An arginine stands out from one helix of the target, offering a positive charge right beside a patch of hydrophobic side chains. The target is an antitoxin Xre/MbcA/ParS-like toxin-binding domain-containing protein, and the binder is a nanobody of 116 residues. All complexes described here are computer models, and every binding outcome is predicted from them rather than measured.

Target sequence: MQTNTLTEDPNRFQEHHSGASVDDDRRCFDIAVRMLDFWGFNDQEKAKVLGDISVSTFRRYKRGEMKRRLTADCRTRISLILGIYKALRIIFVQDMHHAKWVNNPNKRLNELSPKAVMVMGSMINLYDIRRYLDAVRN

Starting nanobody: EVKLVESGGGLVQPGGSLRLSCAASGSISSFLAVGWYRQTPGKQRDLVADILGEDRASYGDSVKGRFTISRDNTKNTVYLQMNSLKPEDTAVYYCYGYDFSGTWYWGQGTQVTVSS

Folding the sequences together gives this model.
Amino acid sequence: MQTNTLTEDPNRFQEHHSGASVDDDRRCFDIAVRMLDFWGFNDQEKAKVLGDISVSTFRRYKRGEMKRRLTADCRTRISLILGIYKALRIIFVQDMHHAKWVNNPNKRLNELSPKAVMVMGSMINLYDIRRYLDAVRN
Amino acid sequence: EVKLVESGGGLVQPGGSLRLSCAASGSISSFLAVGWYRQTPGKQRDLVADILGEDRASYGDSVKGRFTISRDNTKNTVYLQMNSLKPEDTAVYYCYGYDFSGTWYWGQGTQVTVSS
């Protein structure tokens, strides 16, 4: 059972009607995929970073074939990806430097690239990169 | 809170051109994505064009080569230049922004009608 609040978005719907929430997830998924594309991730790597979705499911979602909401895990991973991009924009004015950083081996990551850490597939791996970037900004 | 206000819609003949503008009340550089969706009655909103990050533009298949999206960060405005308009481009065009917090912003929409 889902309760309504005074701040509820009028374009959102109760849990048994998936249209509006699925549309939001579809659009968010598309943005996250395009961000990972820019950083040089392939489909297998993107599926891994986005959690427990198979490569075949990932490819269906990329085509817009999403009939159910993304899992809370996947939505959280998307939020972490957006946070990483936000931190990179603060540190590197030009977007081209983001892809270089994401792909370069990093001494503080035991000579792994940030990408290699992210593709390990655990949510903690995304948090590690996010926290690293927060520390660099300070 | 950022507000988005569209302008530039109207009635135009097939083959004509229109330029839509979307003025933001705040900085559009704080958005991860900005752009345009369109909707015809009884259908879901379809992506027309958007800009991801600083300058990575994308277009819907039906408008590629005819429409051009751009933005002017100093004026906090997003533009959609629409050339070679067809009757099937008739729709309400919505400006959108998506910020780093995961919040969607939508304008009120502007009607574009392509009719002889």
């Amino acid at each position: 059972m889902q309760t309504n609040t005074l701040t509820e978005d009028p374009n959102r719907f109760q849990e048994h009607h998936s249209g509006a929430s699925v549309d939001d997830d579809r659009r968010c998924f598309d943005i996250a995929v395009r961000m990972l594309d820019f950083w040089g991730f392939n489909d297998q790597e993107k599926a891994k970073v986005l959690g427990d979705i198979s490569v075949s499911t990932f490819r269906r979602y990329k085509r817009g074939e999403m009939k159910r909401r993304l899992t809370a895990d996947c939505r959280t991973r998307i939020s972490l990806i957006l946070g990483i991009y936000k931190a990179l924009r603060i540190i590197f004015v030009q977007d081209m430097h983001h892809a270089k950083w994401v792909n370069n081996p990093n001494k503080r990551l035991n000579e792994l690239s940030p990408k290699a850490v992210m593709v390990m597939g655990s949510m903690i791996n995304l948090y590690d990169i996010r926290r690293y970037l927060d520390a660099v900004r300070n | 809170e950022v507000k988005l206000v569209e302008s530039g819609g109207g009635l135009v003949q097939p083959g004509g051109s229109l330029r839509l503008s979307c003025a933001a009340s705040g900085s559009i550089s704080s958005f991860l994505a900005v752009g345009w969706y369109r909707q015809t009655p009884g259908k879901q909103r379809d992506l027309v064009a958007d800009i991801l990050g600083e300058d990575r533009a994308s277009y819907g298949d039906s408008v590629k080569g005819r429409f051009t999206i751009s933005r002017d960060n100093t004026k906090n405005t997003v533009y959609l230049q629409m050339n070679s308009l067809k009757p099937e481009d008739t729709a309400v065009y919505y400006c959108y922004g998506y910020d780093f917090s995961g919040t969607w912003y939508w304008g009120q929409g502007t009607q574009v009608t392509v009719s002889s």

Numbering runs sequentially along each chain and follows no antibody scheme. The arginine is target R34, which begins in a salt bridge with binder D50 in CDR2. From the same loop, L52 rests against target R34 and M35, while R56 lies on target F38 and pairs with target D95. Binder L32 in CDR1 covers target I31, M35, L82 and Y85, and CDR3 supplies the aromatic residues Y98, F100 and W104. Each round alters the current lead, the best design up to that point, which at first is the starting nanobody.

## Round 1: positions 31, 52 and 100

F31L/L52F/F100Q is predicted to be very harmful. Binder position 31 makes no lasting contact in either form, and F52 keeps the leucine's partners while adding target Y85. Q100, however, holds only target K86, giving up the contact its ring made with target Y85. The nanobody shifts, and its Y98 leaves target C28. Loss of the ring at 100 is a plausible cause, though the changes cannot be separated here.

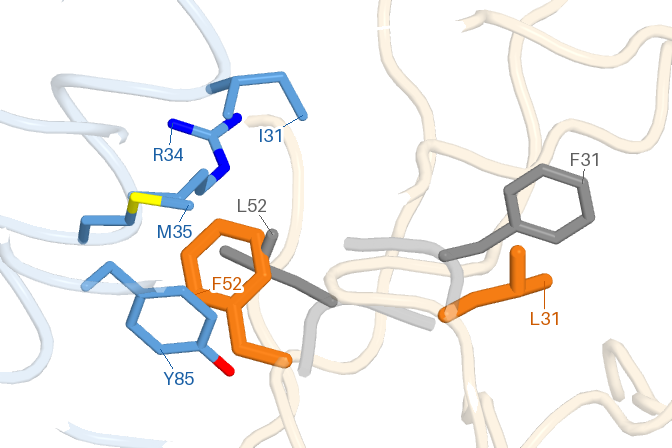
L52F and F31L, with old side chains in gray, new ones in orange, and target I31, R34, M35 and Y85 in blue. Each close-up shows one of several predicted models, with close polar atoms joined by dashes; the text follows the consensus of the predictions, so the two can differ.

## Round 2: position 104

With W104A, computed binding goes down sharply. The tryptophan lies across target R27, C28 and I31, whereas alanine finds no stable partner and the nanobody changes position. Since this is a single change, it suggests that this stretch of helix needs a substantial side chain to cover it.

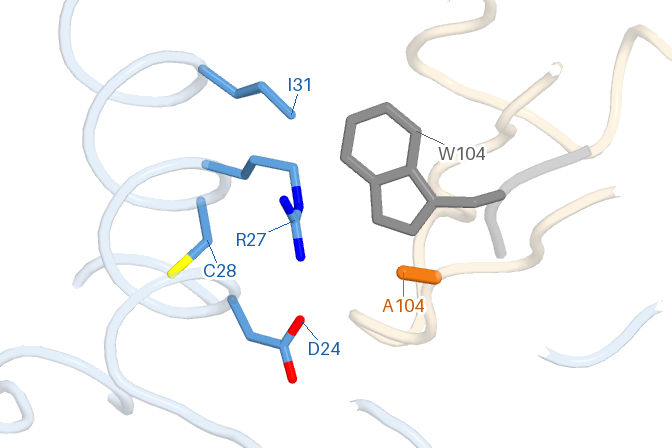
W104A beside target D24, R27, C28 and I31.

## Round 3: positions 33, 50 and 53

A33G/D50S/G53N brings computed binding far down, and the variant cannot be placed reliably on the target. In the current lead, A33 only grazes target I31, and G53 only grazes target Y85 and D95. The clearest chemical loss is at D50, because a neutral serine cannot form the salt bridge with target R34. Adding a side chain at 53 may also disturb the loop.

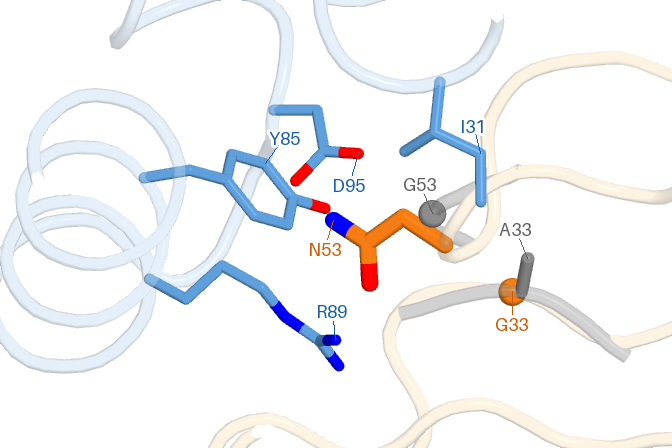
G53N and A33G, overlaid on the earlier design's pose, with target I31, Y85, R89 and D95.

## Round 4: positions 29, 52 and 58

The combination S29D/L52G/S58G is predicted to be strongly harmful. No dependable complex emerges, so only the old contacts offer guidance. The binder serines are peripheral, with S29 brushing target R89 and S58 brushing target R34. L52 sits against target R34 and M35, and removing its side chain probably leaves that surface uncovered while loosening CDR2.

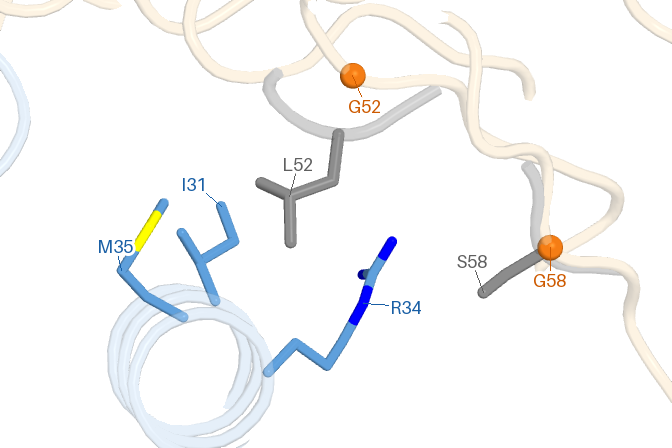
L52G and S58G, superimposed on the earlier design's pose, near target I31, R34 and M35.

## Round 5: positions 52, 53 and 98

Computed binding falls steeply with L52Y/G53E/Y98N, and the bound arrangement becomes uncertain. Binder Y98 normally covers the hydrophobic target residues C28, I31 and L82, a task for which a small polar asparagine is poorly suited. E53 could also place negative charge near target D95, and Y52 needs more room than leucine. Any of these might contribute.

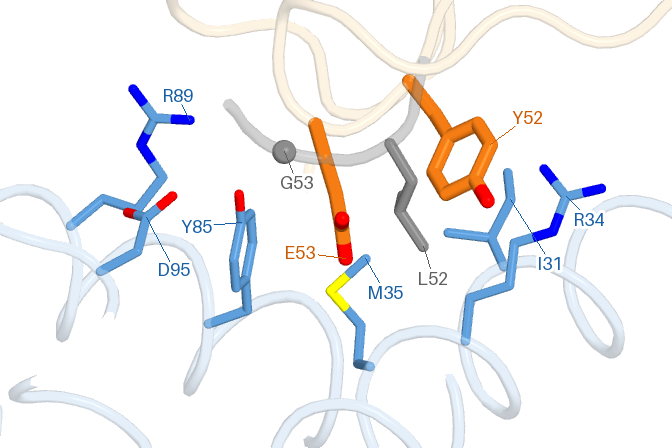
L52Y and G53E with target I31, R34, M35, Y85, R89 and D95.

## Round 6: position 56

R56S is predicted to be harmful. Arginine both lies against target F38 and forms a salt bridge with target D95, and serine is too short to sustain either interaction. Binder E54 no longer sits close to the like charge of target D95, but any relief this brings is evidently insufficient.

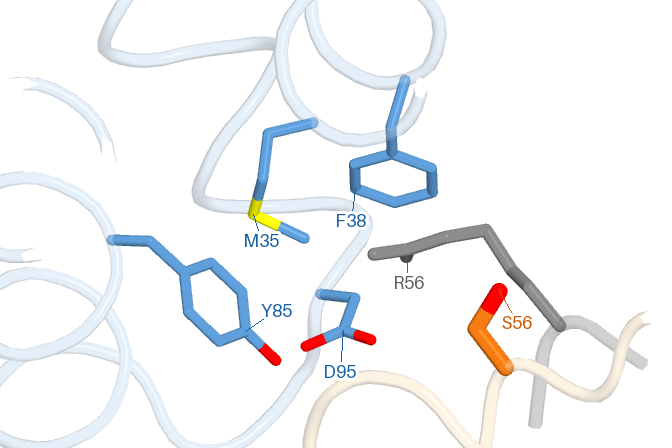
R56S alongside target M35, F38, Y85 and D95.

## Round 7: position 56

R56M is predicted to be harmless, leaving computed binding about level, and the current lead keeps its arginine. Methionine cannot form the salt bridge, yet it still reaches target F38 and D95. Read with the serine result, this implies that length and packing matter more here than positive charge.

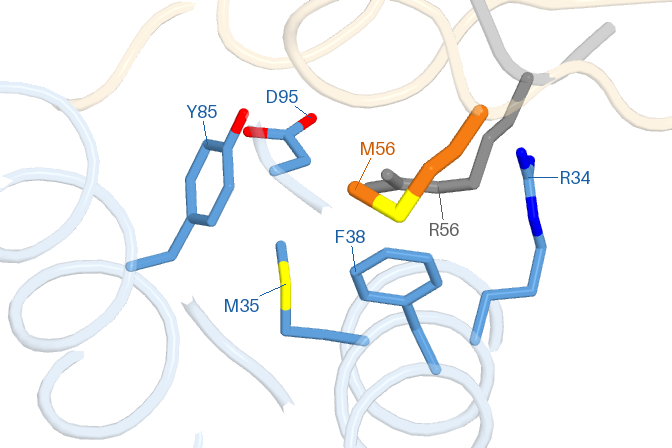
R56M among target R34, M35, F38, Y85 and D95.

## Round 8: position 104

With W104F, computed binding goes up, and the variant becomes the current lead. Phenylalanine preserves the contacts with target R27, C28 and I31 and also meets target D24. The smaller ring appears to fit this helical face better than tryptophan, while still providing the coverage that alanine lacks.

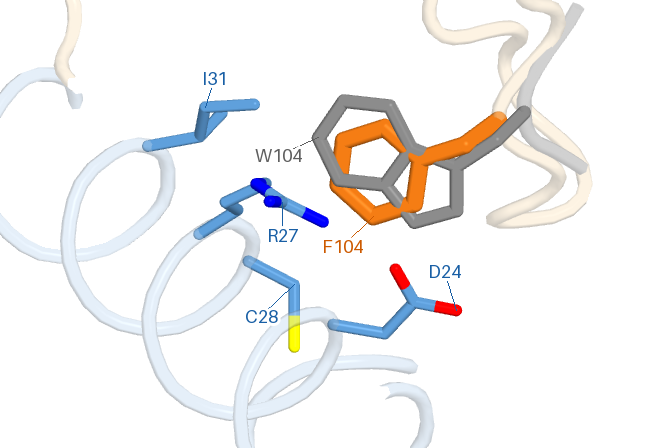
W104F against target D24, R27, C28 and I31.

## Round 9: position 98

The change Y98I is predicted to be harmful and is not kept. Tyrosine spans target C28, I31 and L82, but isoleucine reaches only I31. The nanobody moves, and its F104 loses touch with target I31. Hydrophobic character alone thus seems inadequate, and the reach of the ring may help seat the rest of CDR3.

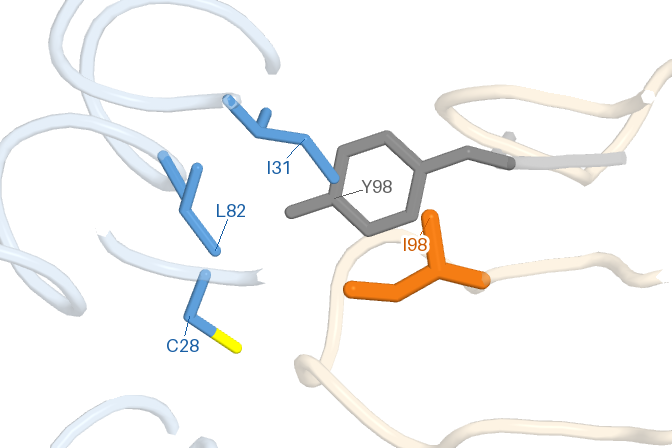
Y98I facing target C28, I31 and L82.

## Round 10: position 58

S58K is predicted to be helpful and joins W104F in the current lead. Where serine hardly meets target R34, lysine runs along it and forms a salt bridge with target D30. This brings a positive charge near target R34, but the added packing and the acidic partner apparently outweigh the repulsion.

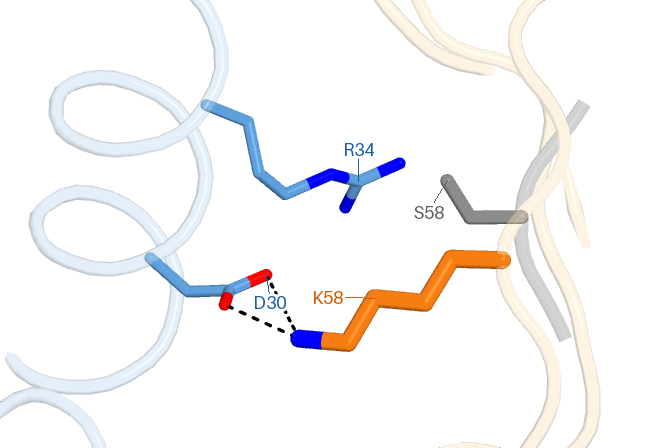
S58K next to target D30 and R34.

## Round 11: positions 50, 52 and 53

D50E/L52H/G53R sends computed binding far down, with no trustworthy placement of the nanobody. Glutamate keeps the charge that pairs with target R34 but extends it farther out. Histidine puts a polar ring where leucine meets target R34 and M35, and arginine adds bulk where glycine skims target Y85 and D95. This part of CDR2 may be closely constrained in shape, although no single change can be blamed.

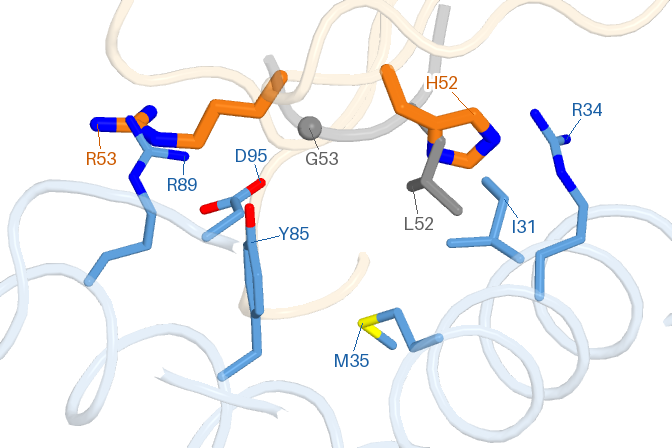
L52H and G53R, laid over the earlier design's pose, with target I31, R34, M35, Y85, R89 and D95.

## Round 12: position 100

Taken alone, F100Q lowers computed binding. In the current lead the ring contacts target Y85, K86 and R89, of which glutamine retains only K86 as the nanobody shifts. A flat ring probably suits the target's tyrosine and the hydrocarbon stems of its basic residues. The loss is smaller than in round 1, hinting that the other changes there also carry a cost, though the parent designs differ.

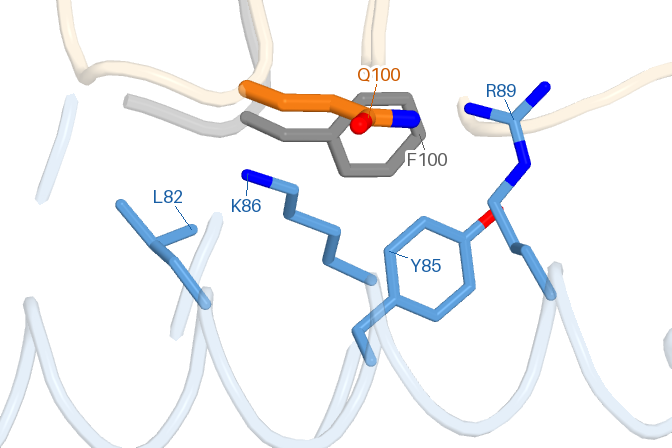
F100Q near target L82, Y85, K86 and R89.

## Round 13: positions 54, 56 and 104

E54R/R56S/F104W is predicted to be harmful. R54 replaces a like-charge encounter with target D95 by a salt bridge, and it hydrogen-bonds to the backbone of target R89 and V93, albeit close to the charge of R89. Meanwhile S56 gives up target F38 and D95, W104 gives up target D24, and the binder moves. Both S56 and W104 fare worse in single comparisons, so they could mask any benefit from R54.

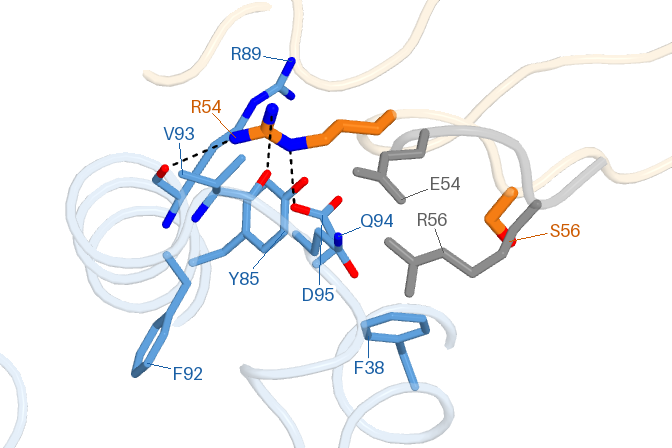
E54R and R56S with target F38, Y85, R89, F92, V93, Q94 and D95.

## Round 14: position 100

Computed binding goes down with F100H. Like glutamine, histidine keeps target K86 but loses target Y85 and R89. Aromaticity by itself therefore seems insufficient, and the position appears to prefer a larger, less polar ring.

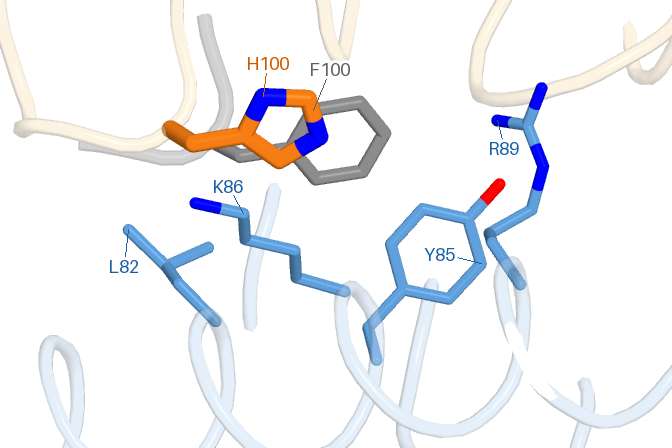
F100H beside target L82, Y85, K86 and R89.

## Round 15: positions 50, 52 and 98

Together, D50I/L52Y/Y98K are predicted to be severely harmful, and the model settles on no convincing complex. I50 removes the acidic partner of target R34, Y52 enlarges the side chain next to it, and K98 would bring a charge onto target C28, I31 and L82. Each is a credible liability, but their shares remain unknown.

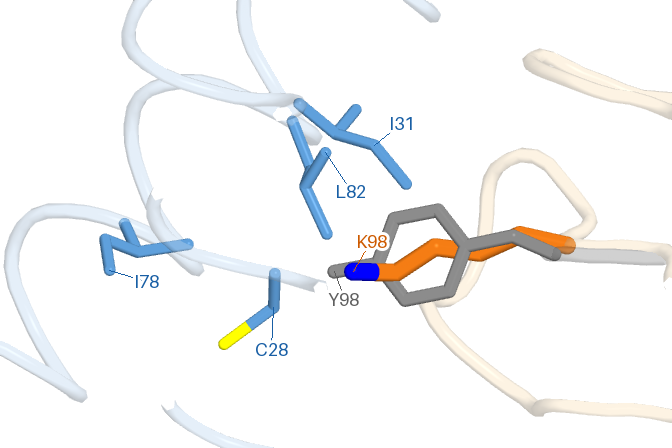
Y98K, placed on the earlier design's pose, with target C28, I31, I78 and L82.

## Round 16: positions 53, 102 and 104

G53H/G102Y/F104L drives computed binding sharply down. H53 gains contact with target M35 and F38 and hydrogen-bonds to target Y85, while Y102 reaches target C28, I78 and L82. However, the nanobody is displaced, and L104 retains only target D24, leaving target R27, C28 and I31. The new contacts may come at the expense of a more valuable ring at 104, or the added bulk may itself force the shift.

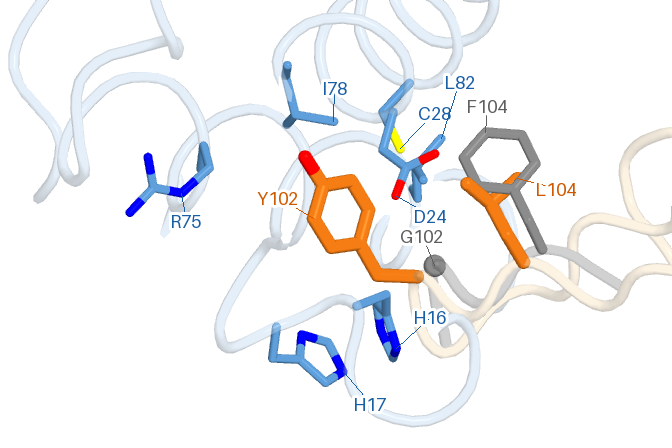
G102Y and F104L among target H16, H17, D24, C28, R75, I78 and L82.

## Round 17: positions 54, 100 and 102

E54R/F100Y/G102M is predicted to be helpful, and all three changes enter the current lead. R54 forms a salt bridge with target D95 and hydrogen bonds to the backbone of target R89, F92 and V93, this time with binder R56 and F104 intact. Y100 keeps a ring on target Y85 and K86, adds target L82 and hydrogen-bonds to target R89. Where glycine merely brushes target L82, M102 extends onto target C28, R75, I78 and S79. Binder R54 and R71 both lie near the positive charge of target R89, apparently at a tolerable cost. The gain belongs to the combination, since no variant isolates its parts.

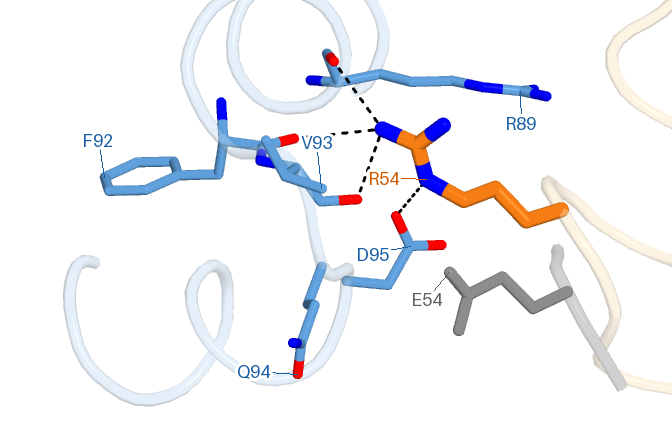
E54R with target R89, F92, V93, Q94 and D95.

## The resulting design

The best design overall carries E54R/S58K/F100Y/G102M/W104F. Its computed binding is far above that of the starting nanobody, and its interface is modelled with confidence.

Final sequence: EVKLVESGGGLVQPGGSLRLSCAASGSISSFLAVGWYRQTPGKQRDLVADILGRDRAKYGDSVKGRFTISRDNTKNTVYLQMNSLKPEDTAVYYCYGYDYSMTFYWGQGTQVTVSS

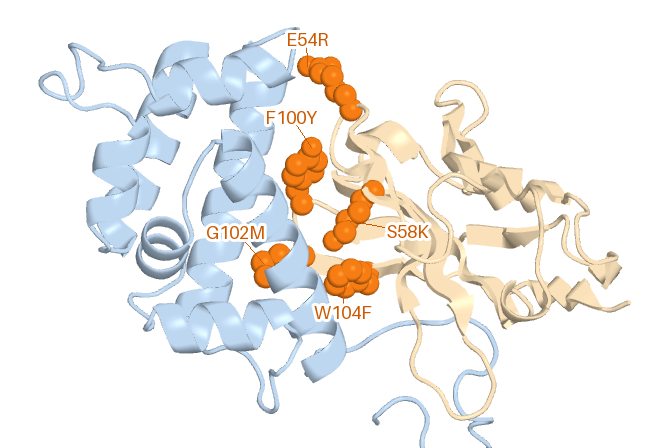
The whole final complex, with the target in pale blue, the binder in pale orange and side chains that differ from the start as orange spheres.

## What the target asks of a binder

Across the target's helices, the predictions favor aromatic CDR3 side chains of particular sizes. Tyrosine at 98 spans target C28, I31 and L82, phenylalanine or tyrosine at 100 lies on target Y85 and K86, and phenylalanine at 104 fits the face around target R27 better than tryptophan. Methionine at 102 extends this surface within the favored combination.

In CDR2, they favor keeping D50 and L52 against target R34, with lysine at 58 alongside, although its salt bridge to target D30 is absent from the final model. Position 56 needs a long side chain that reaches target F38, with or without a charge. Arginine at 54 complements target D95 and the neighboring backbone, but is supported only in combination.

The predictions argue against small residues at binder positions 56 and 104, isoleucine at 98, and glutamine or histidine at 100. They also disfavor every tested combination that alters D50, L52 or G53, so these binder residues are best preserved, even though their individual contributions remain unresolved.